Q: The target is a DUF3224 domain-containing protein from Gammaproteobacteria.

Target sequence: MTVKGTFDVDLSPQNDKNTPAGRMLIEKKYTGAMVGLGLGQMISKHTDNGVAVYFAIEEFVGCVDEKDGSFTLLHQGKMSAEEQSLEISILAGSGSGALTNICGNMRIIQQDGKHHYELDYQLSLLV

Starting minibinder: GGEEEEAAEAYVDEMADFFEKFFARLEKRMKKKGEPLTEKKMKEIVEMHSDFLEGAYERLLEKLARQ

Computed backbone of the complex, before any changes:
Amino acid sequence: MTVKGTFDVDLSPQNDKNTPAGRMLIEKKYTGAMVGLGLGQMISKHTDNGVAVYFAIEEFVGCVDEKDGSFTLLHQGKMSAEEQSLEISILAGSGSGALTNICGNMRIIQQDGKHHYELDYQLSLLV
Amino acid sequence: GGEEEEAAEAYVDEMADFFEKFFARLEKRMKKKGEPLTEKKMKEIVEMHSDFLEGAYERLLEKLARQ
């Protein structure tokens, strides 16, 4: 199933003085097929050679297609001259409530000054 | 307040410096392939990673527009 919507996001940089990576707190408000809040943390590294990587763990709490629950999203972003990519996946086994068996992926699309998402998901029962 | 504002400002400055280096390398690679690095392409890359950049996003776009 592929569903769509928008979100607002607020990032709060953290001052971890003795760490090699940067850290951000993430707060998202989802509307559309997903209605609820995303709360998470991101860690990142960037180099003097114009290469960066970031990872995030985000917990969504709310509903998807009117099904109540929660699940975890894993983010991995890469920026180099060779690769500019962002992959976002649902952590299988992280679902709760009506979303207990949720799995899938998300894409983010910037359009008209707004953050749009597409969630490809399924509620599969694995043996 | 003062420490949180200082951290946010430092992050924006670090990201602006990073993107200058990143785009310099990307431009060199694309020029080698005979493809110009356009302002539109740079904006698309910044927008792709908007979750990573939200606190610095508007300032980076403003900086790119000054080219």

A: Every gain, loss or lack of effect described here, like every structure, is computed rather than measured.

Q: The first step is F52S, in the binder's helix 2, where F52 rests against target M42, S44, Y54 and M79. What happens?

A: Predicted affinity is far lower, and no reliable bound structure emerges. Serine is probably too small and polar to cover this largely hydrophobic patch. The start remains the parent sequence, the best design so far.

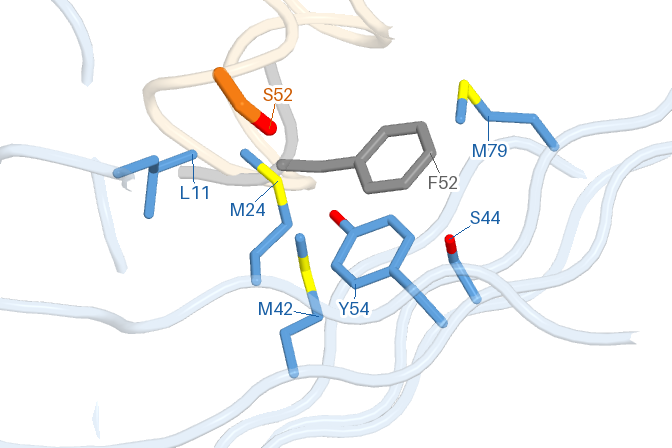
F52S is overlaid on the parent's pose near target M42, Y54 and M79, with the old side chain gray, the new one orange and target residues blue. Here and below, any dashes link polar atoms that lie close in one sampled model; only those that persist from model to model count as bonds in the text.

Q: What about R25K with H49F? R25, in helix 1, hydrogen-bonds to the backbone of target N49. H49, in helix 2, hydrogen-bonds to target Y54 and touches M79 and S85.

A: Predicted affinity is about the same, so neither is kept. Both hydrogen bonds go, but K25 still touches target N49, and F49 meets G77, M79 and S85. Extra nonpolar contact may compensate.

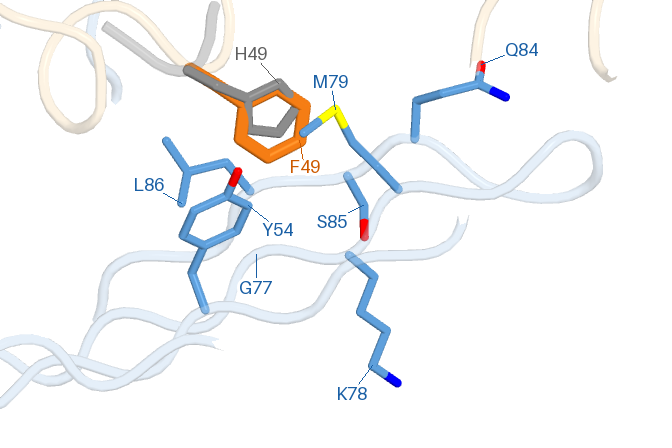
H49F is shown with target Y54, G77, M79 and S85.

Q: And A8K with R25A, both in helix 1? A8 only grazes target P13, while R25 has its bond to target N49.

A: The pair is predicted to improve binding and enters the parent sequence. K8 forms a salt bridge with target D10 and lies against P13, while A25 just brushes N49 and A81. Either the added charge or the reduced bulk could be responsible.

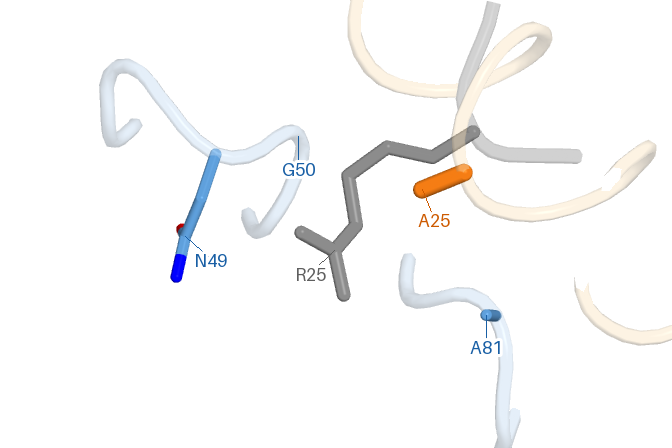
R25A is shown with target N49, G50 and A81.

Q: How do K8R and F18Q fare? K8 pairs with target D10, and F18, in helix 1, nestles among target H46, G50, V51, A52 and M79.

A: Predicted affinity decreases sharply, with no dependable binding mode. Arginine preserves the charge, so losing the enclosed aromatic ring is the likelier cause, though it isn't isolated.

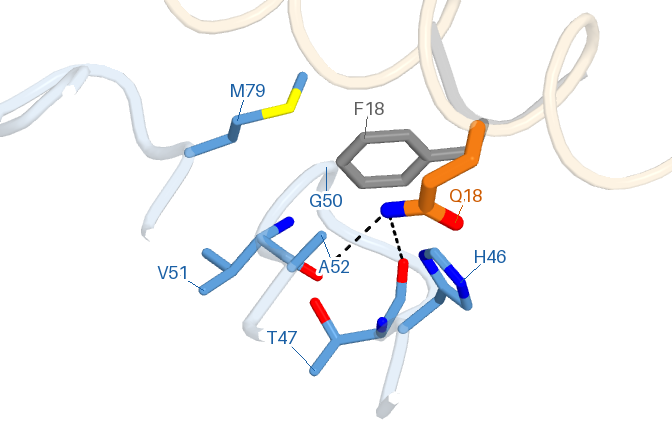
F18Q is shown with target H46, V51, A52 and M79.

Q: What of A25W with H49M? A25 hardly reaches target N49 and A81, and H49 bonds to target Y54.

A: The calculation strongly disfavors them and cannot place the binder reliably. Tryptophan may crowd the target's loops, or methionine may be a poor substitute for a ring.

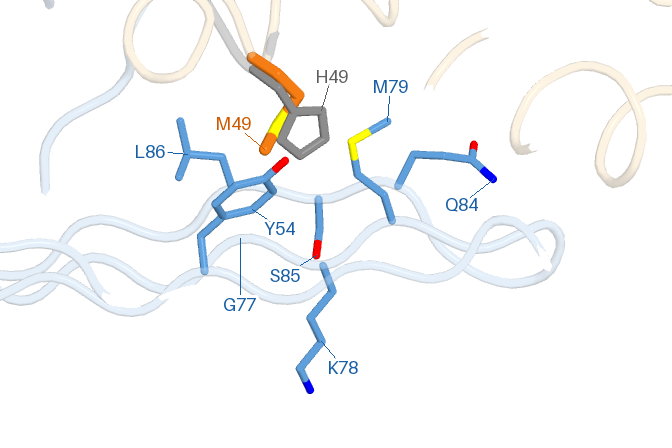
H49M is shown with target Y54, M79 and S85.

Q: Next are E14N and L26I, in helix 1. E14 hydrogen-bonds to target H46, and L26 touches target A81.

A: Predicted affinity is lower. I26 keeps target A81 and adds Q84, but N14 has no lasting contact, and binder D51 loses target I108. The missing bond to H46 could contribute, as could isoleucine's poorer fit in a helix.

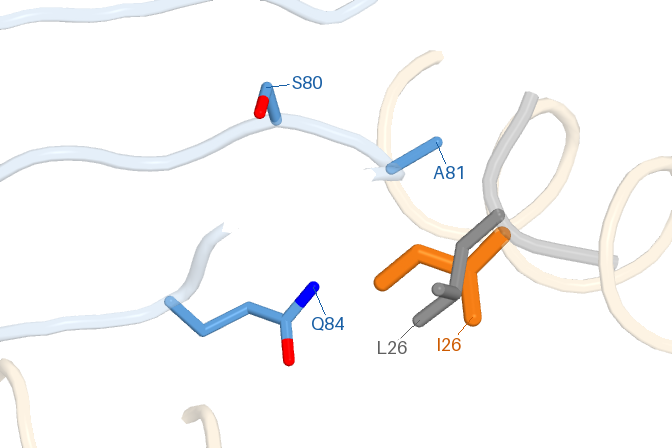
L26I is shown with target S80, A81 and Q84.

Q: Suppose K8E accompanies H49F, replacing the partners of target D10 and Y54?

A: Predicted affinity is essentially unchanged, and the parent sequence stays. E8 makes no stable contact, and binder E14 loses target H46, while F49 lies against target Y54, G77, M79, S85 and L86. Either the lost polar contacts matter little or the broader packing offsets them.

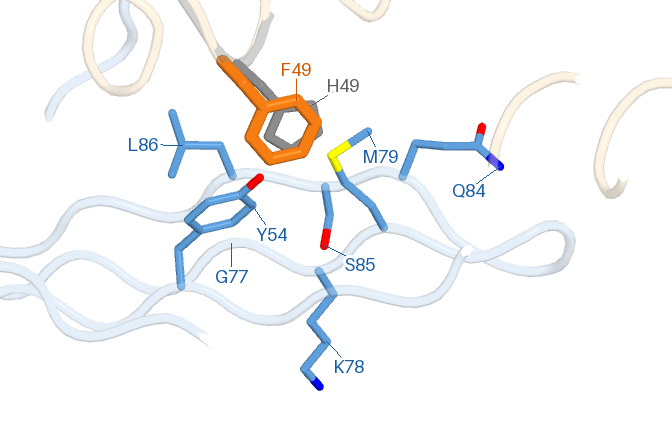
H49F is shown with target Y54, G77, M79 and L86.

Q: And F18G with M48R? F18 fills the site between target H46 and M79, and M48, in helix 2, touches target S85.

A: This step is predicted to impair binding severely and yields no trustworthy complex. Glycine removes the ring and tends to loosen helices, a plausible cause, although the arginine may share the blame.

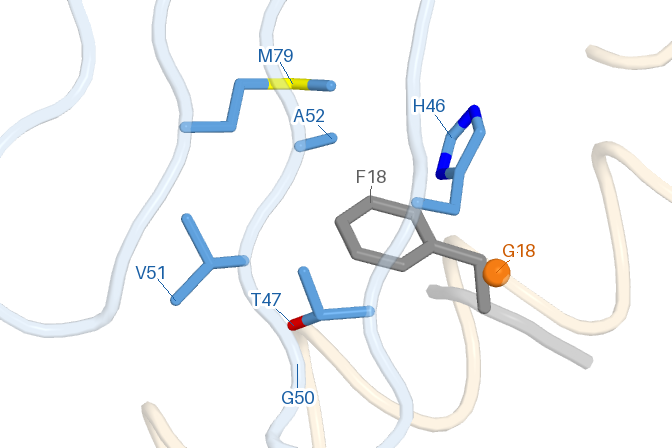
F18G is shown with target H46, V51, A52 and M79.

Q: What does A25L do alone, where alanine skims target N49 and A81?

A: Predicted affinity decreases, even though leucine makes fuller contact with target N49. This suggests that a small side chain suits the position beside these loops.

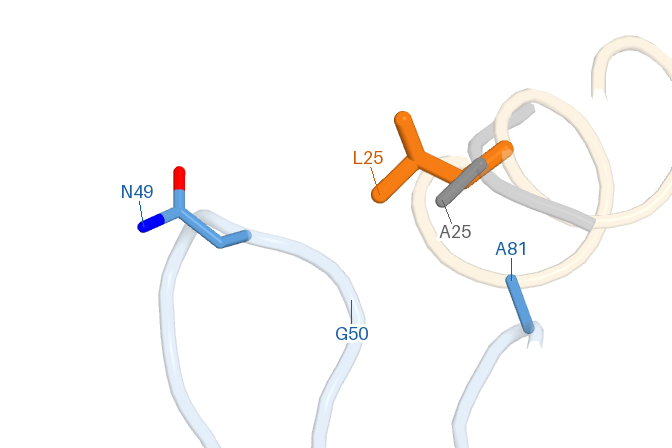
A25L is shown with target N49, G50 and A81.

Q: How about K8L with M48Q? K8 contacts target D10 and P13, and M48 contacts target S85.

A: Predicted affinity is much lower, and the binder's placement is uncertain. Giving up a salt bridge and a hydrophobic side chain together may be costly, but this step cannot separate the two.

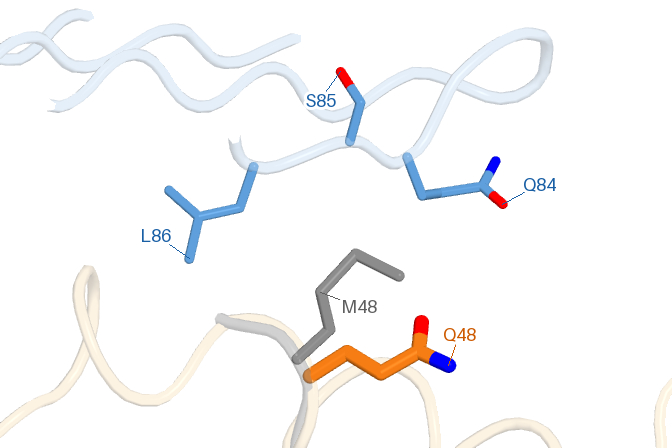
M48Q is shown with target Q84, S85 and L86.

Q: Then come R29K and F52M. R29, in helix 1, touches target A81 and forms a salt bridge with E82. F52 covers target M42, S44 and Y54.

A: The calculation is indifferent, and neither is kept. K29 retains both partners, and M52 still reaches target M42 and Y54. Conserving charge and hydrophobic bulk seems sufficient, despite some lost packing elsewhere.

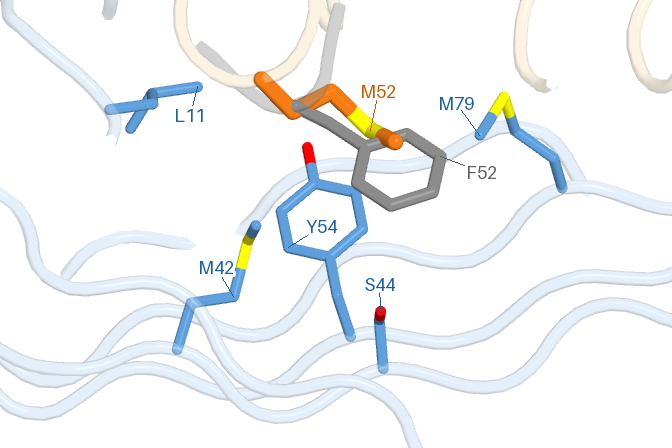
F52M is shown with target M42, S44 and Y54.

Q: What if F52L, on that same patch, comes with E54R? Binder E54, in a loop, touches target V9 and L11 and hydrogen-bonds to H115.

A: The pair is disfavored by the calculation. L52 keeps target M42 and Y54, whereas R54 only brushes H115. Since methionine is tolerated with the same contacts as leucine, suspicion falls on E54R, without proof.

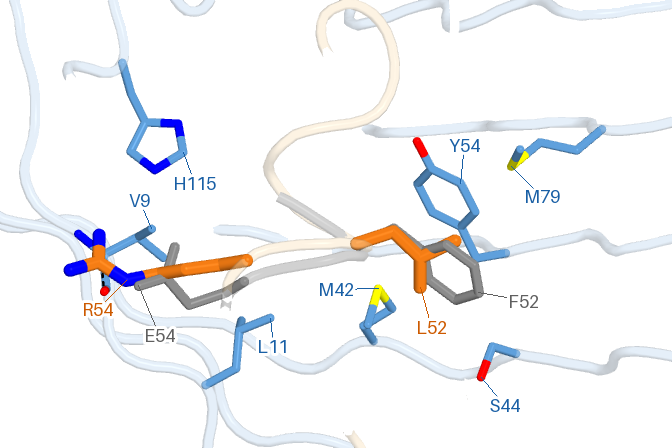
F52L and E54R are shown with target V9, L11, M42, Y54 and H115.

Q: And F22T with F52Q? F22, in helix 1, lies on target G50, M79, S80 and Q84, and F52 on target M42, S44 and Y54.

A: Predicted affinity decreases greatly, leaving no credible bound arrangement. Replacing two rings with smaller polar groups probably strips away much of the interface's hydrophobic core.

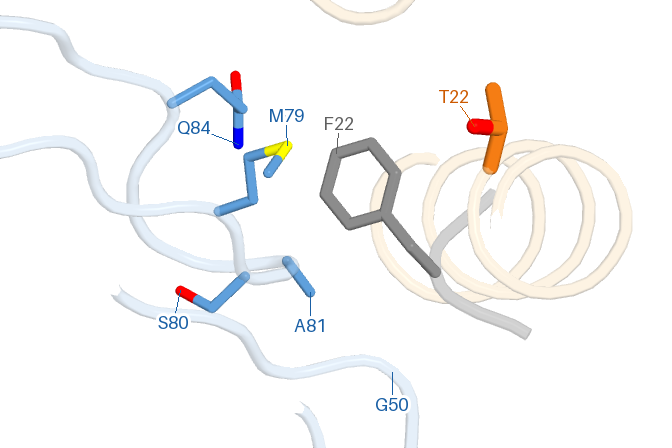
F22T is overlaid on the parent's pose near target G50, M79, S80 and Q84.

Q: What does M48Q do by itself, where methionine touches target S85?

A: Predicted affinity holds about level, and methionine stays. Q48 lightly contacts target Q84, S85, L86 and I108. This change alone therefore doesn't account for the large loss with K8L.

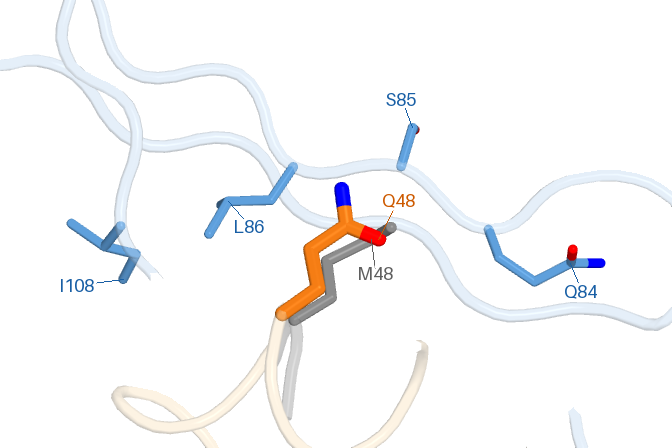
M48Q is shown with target Q84, S85, L86 and I108.

Q: And K8L with E47D? K8 pairs with target D10, while E47, in helix 2, grazes target I109 and Q110.

A: There is little difference in predicted affinity, so neither is adopted. L8 just reaches target P13, and D47 rests on Q110. The salt bridge looks dispensable, and the contacts don't explain why K8L and M48Q fare so badly together.

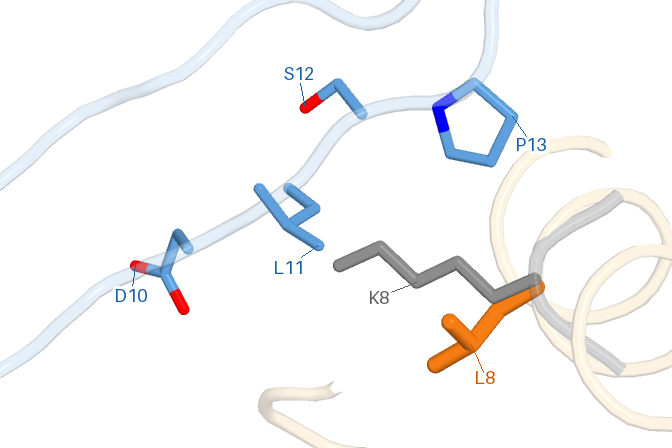
K8L is shown with target D10 and P13.

Q: What about E4Q? E4, in helix 1, sits near the like charge of target D10.

A: The calculation has no real preference, and E4 remains. Q4 faintly touches target S12. Any repulsion it relieves is presumably weak.

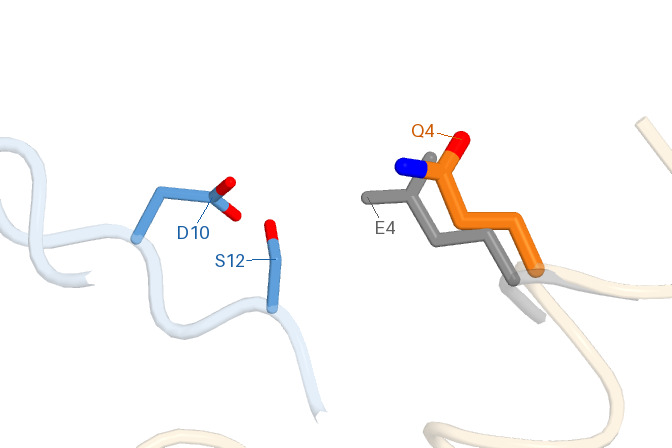
E4Q is shown with target D10 and S12.

Q: Next are E47S and D51L, in helix 2. E47 skims target I109 and Q110. D51 touches target F7 and I108 and forms a salt bridge with K28.

A: Predicted affinity is higher, and both join the parent sequence. S47 hydrogen-bonds to the backbone of target Q110, through both its backbone and its side chain. L51 trades the salt bridge for packing against target V9 and K28, and binder F52 gains target A52. Serine may allow a closer approach, and leucine may suit the nonpolar surroundings, but their shares are unknown.

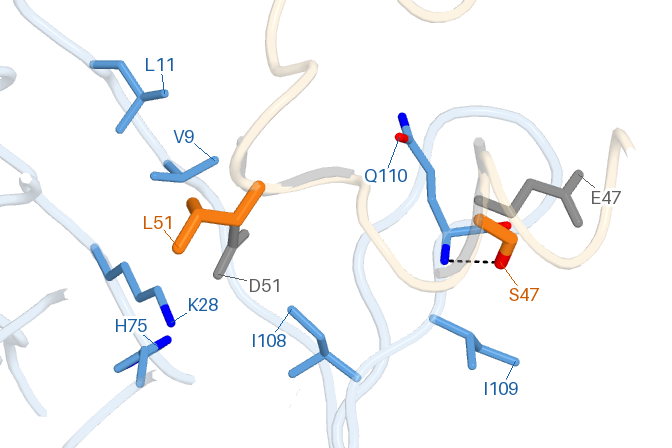
D51L and E47S are shown with target V9, K28, I108 and Q110.

Q: How does F19L fare, in helix 1, where phenylalanine leans on target M79?

A: Predicted affinity increases greatly, and the change is carried forward. L19 itself scarcely reaches M79. Elsewhere, binder Y11 gains target P13, and L51 gains target F7 and I108 while leaving K28. Binder A7 and E54 lose their packing against target P13 and V9, respectively. The smaller residue may let the helices settle differently, since its own contacts don't explain the gain.

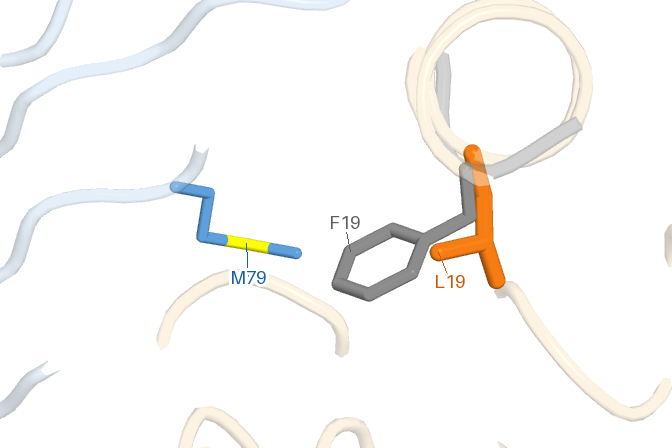
F19L is shown with target M79.

Q: And A7L, in helix 1, where alanine now only brushes target P13?

A: Predicted affinity stays much the same, so alanine is retained. L7 reaches target N15, a peripheral contact that apparently adds little.

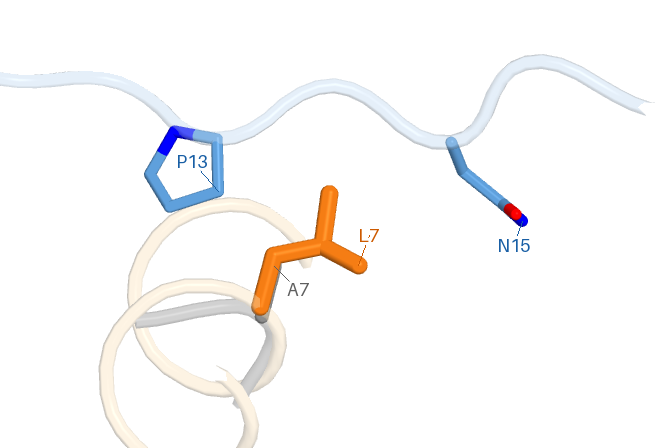
A7L is shown with target P13 and N15.

Q: Which design ranks highest overall?

A: It carries A8K, F19L, R25A, E47S and D51L, with far higher predicted affinity than the start and a confidently modelled interface.

Its sequence: GGEEEEAKEAYVDEMADFLEKFFAALEKRMKKKGEPLTEKKMKEIVSMHSLFLEGAYERLLEKLARQ

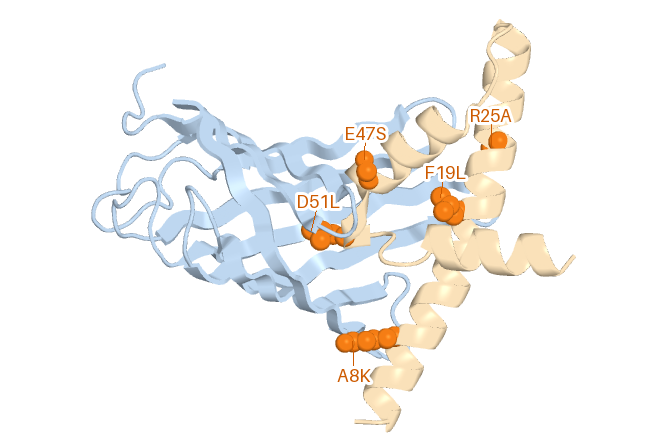
The whole final complex is shown with the target pale blue, the binder pale orange and side chains that differ from the start as orange spheres.

Q: What does this target want from a binder?

A: The predictions favor a hydrophobic core over the strands around target M79 and Y54, supplied by binder F18, F22 and F52. Position 52 needs nonpolar bulk, with methionine tolerated. The case for rings at 18 and 22 rests on paired changes, as does that for histidine or phenylalanine at 49.

Around that core, they favor leucine over phenylalanine at 19, alanine over leucine at 25, and serine at 47 together with leucine at 51, which faces target F7, V9 and I108. Binder E14, L26 and E54 seem worth keeping, while positions 4, 7 and 8 are more permissive.

They argue against small or polar replacements for the core phenylalanines, and against assuming that changes tolerated apart, such as K8L and M48Q, will be tolerated together.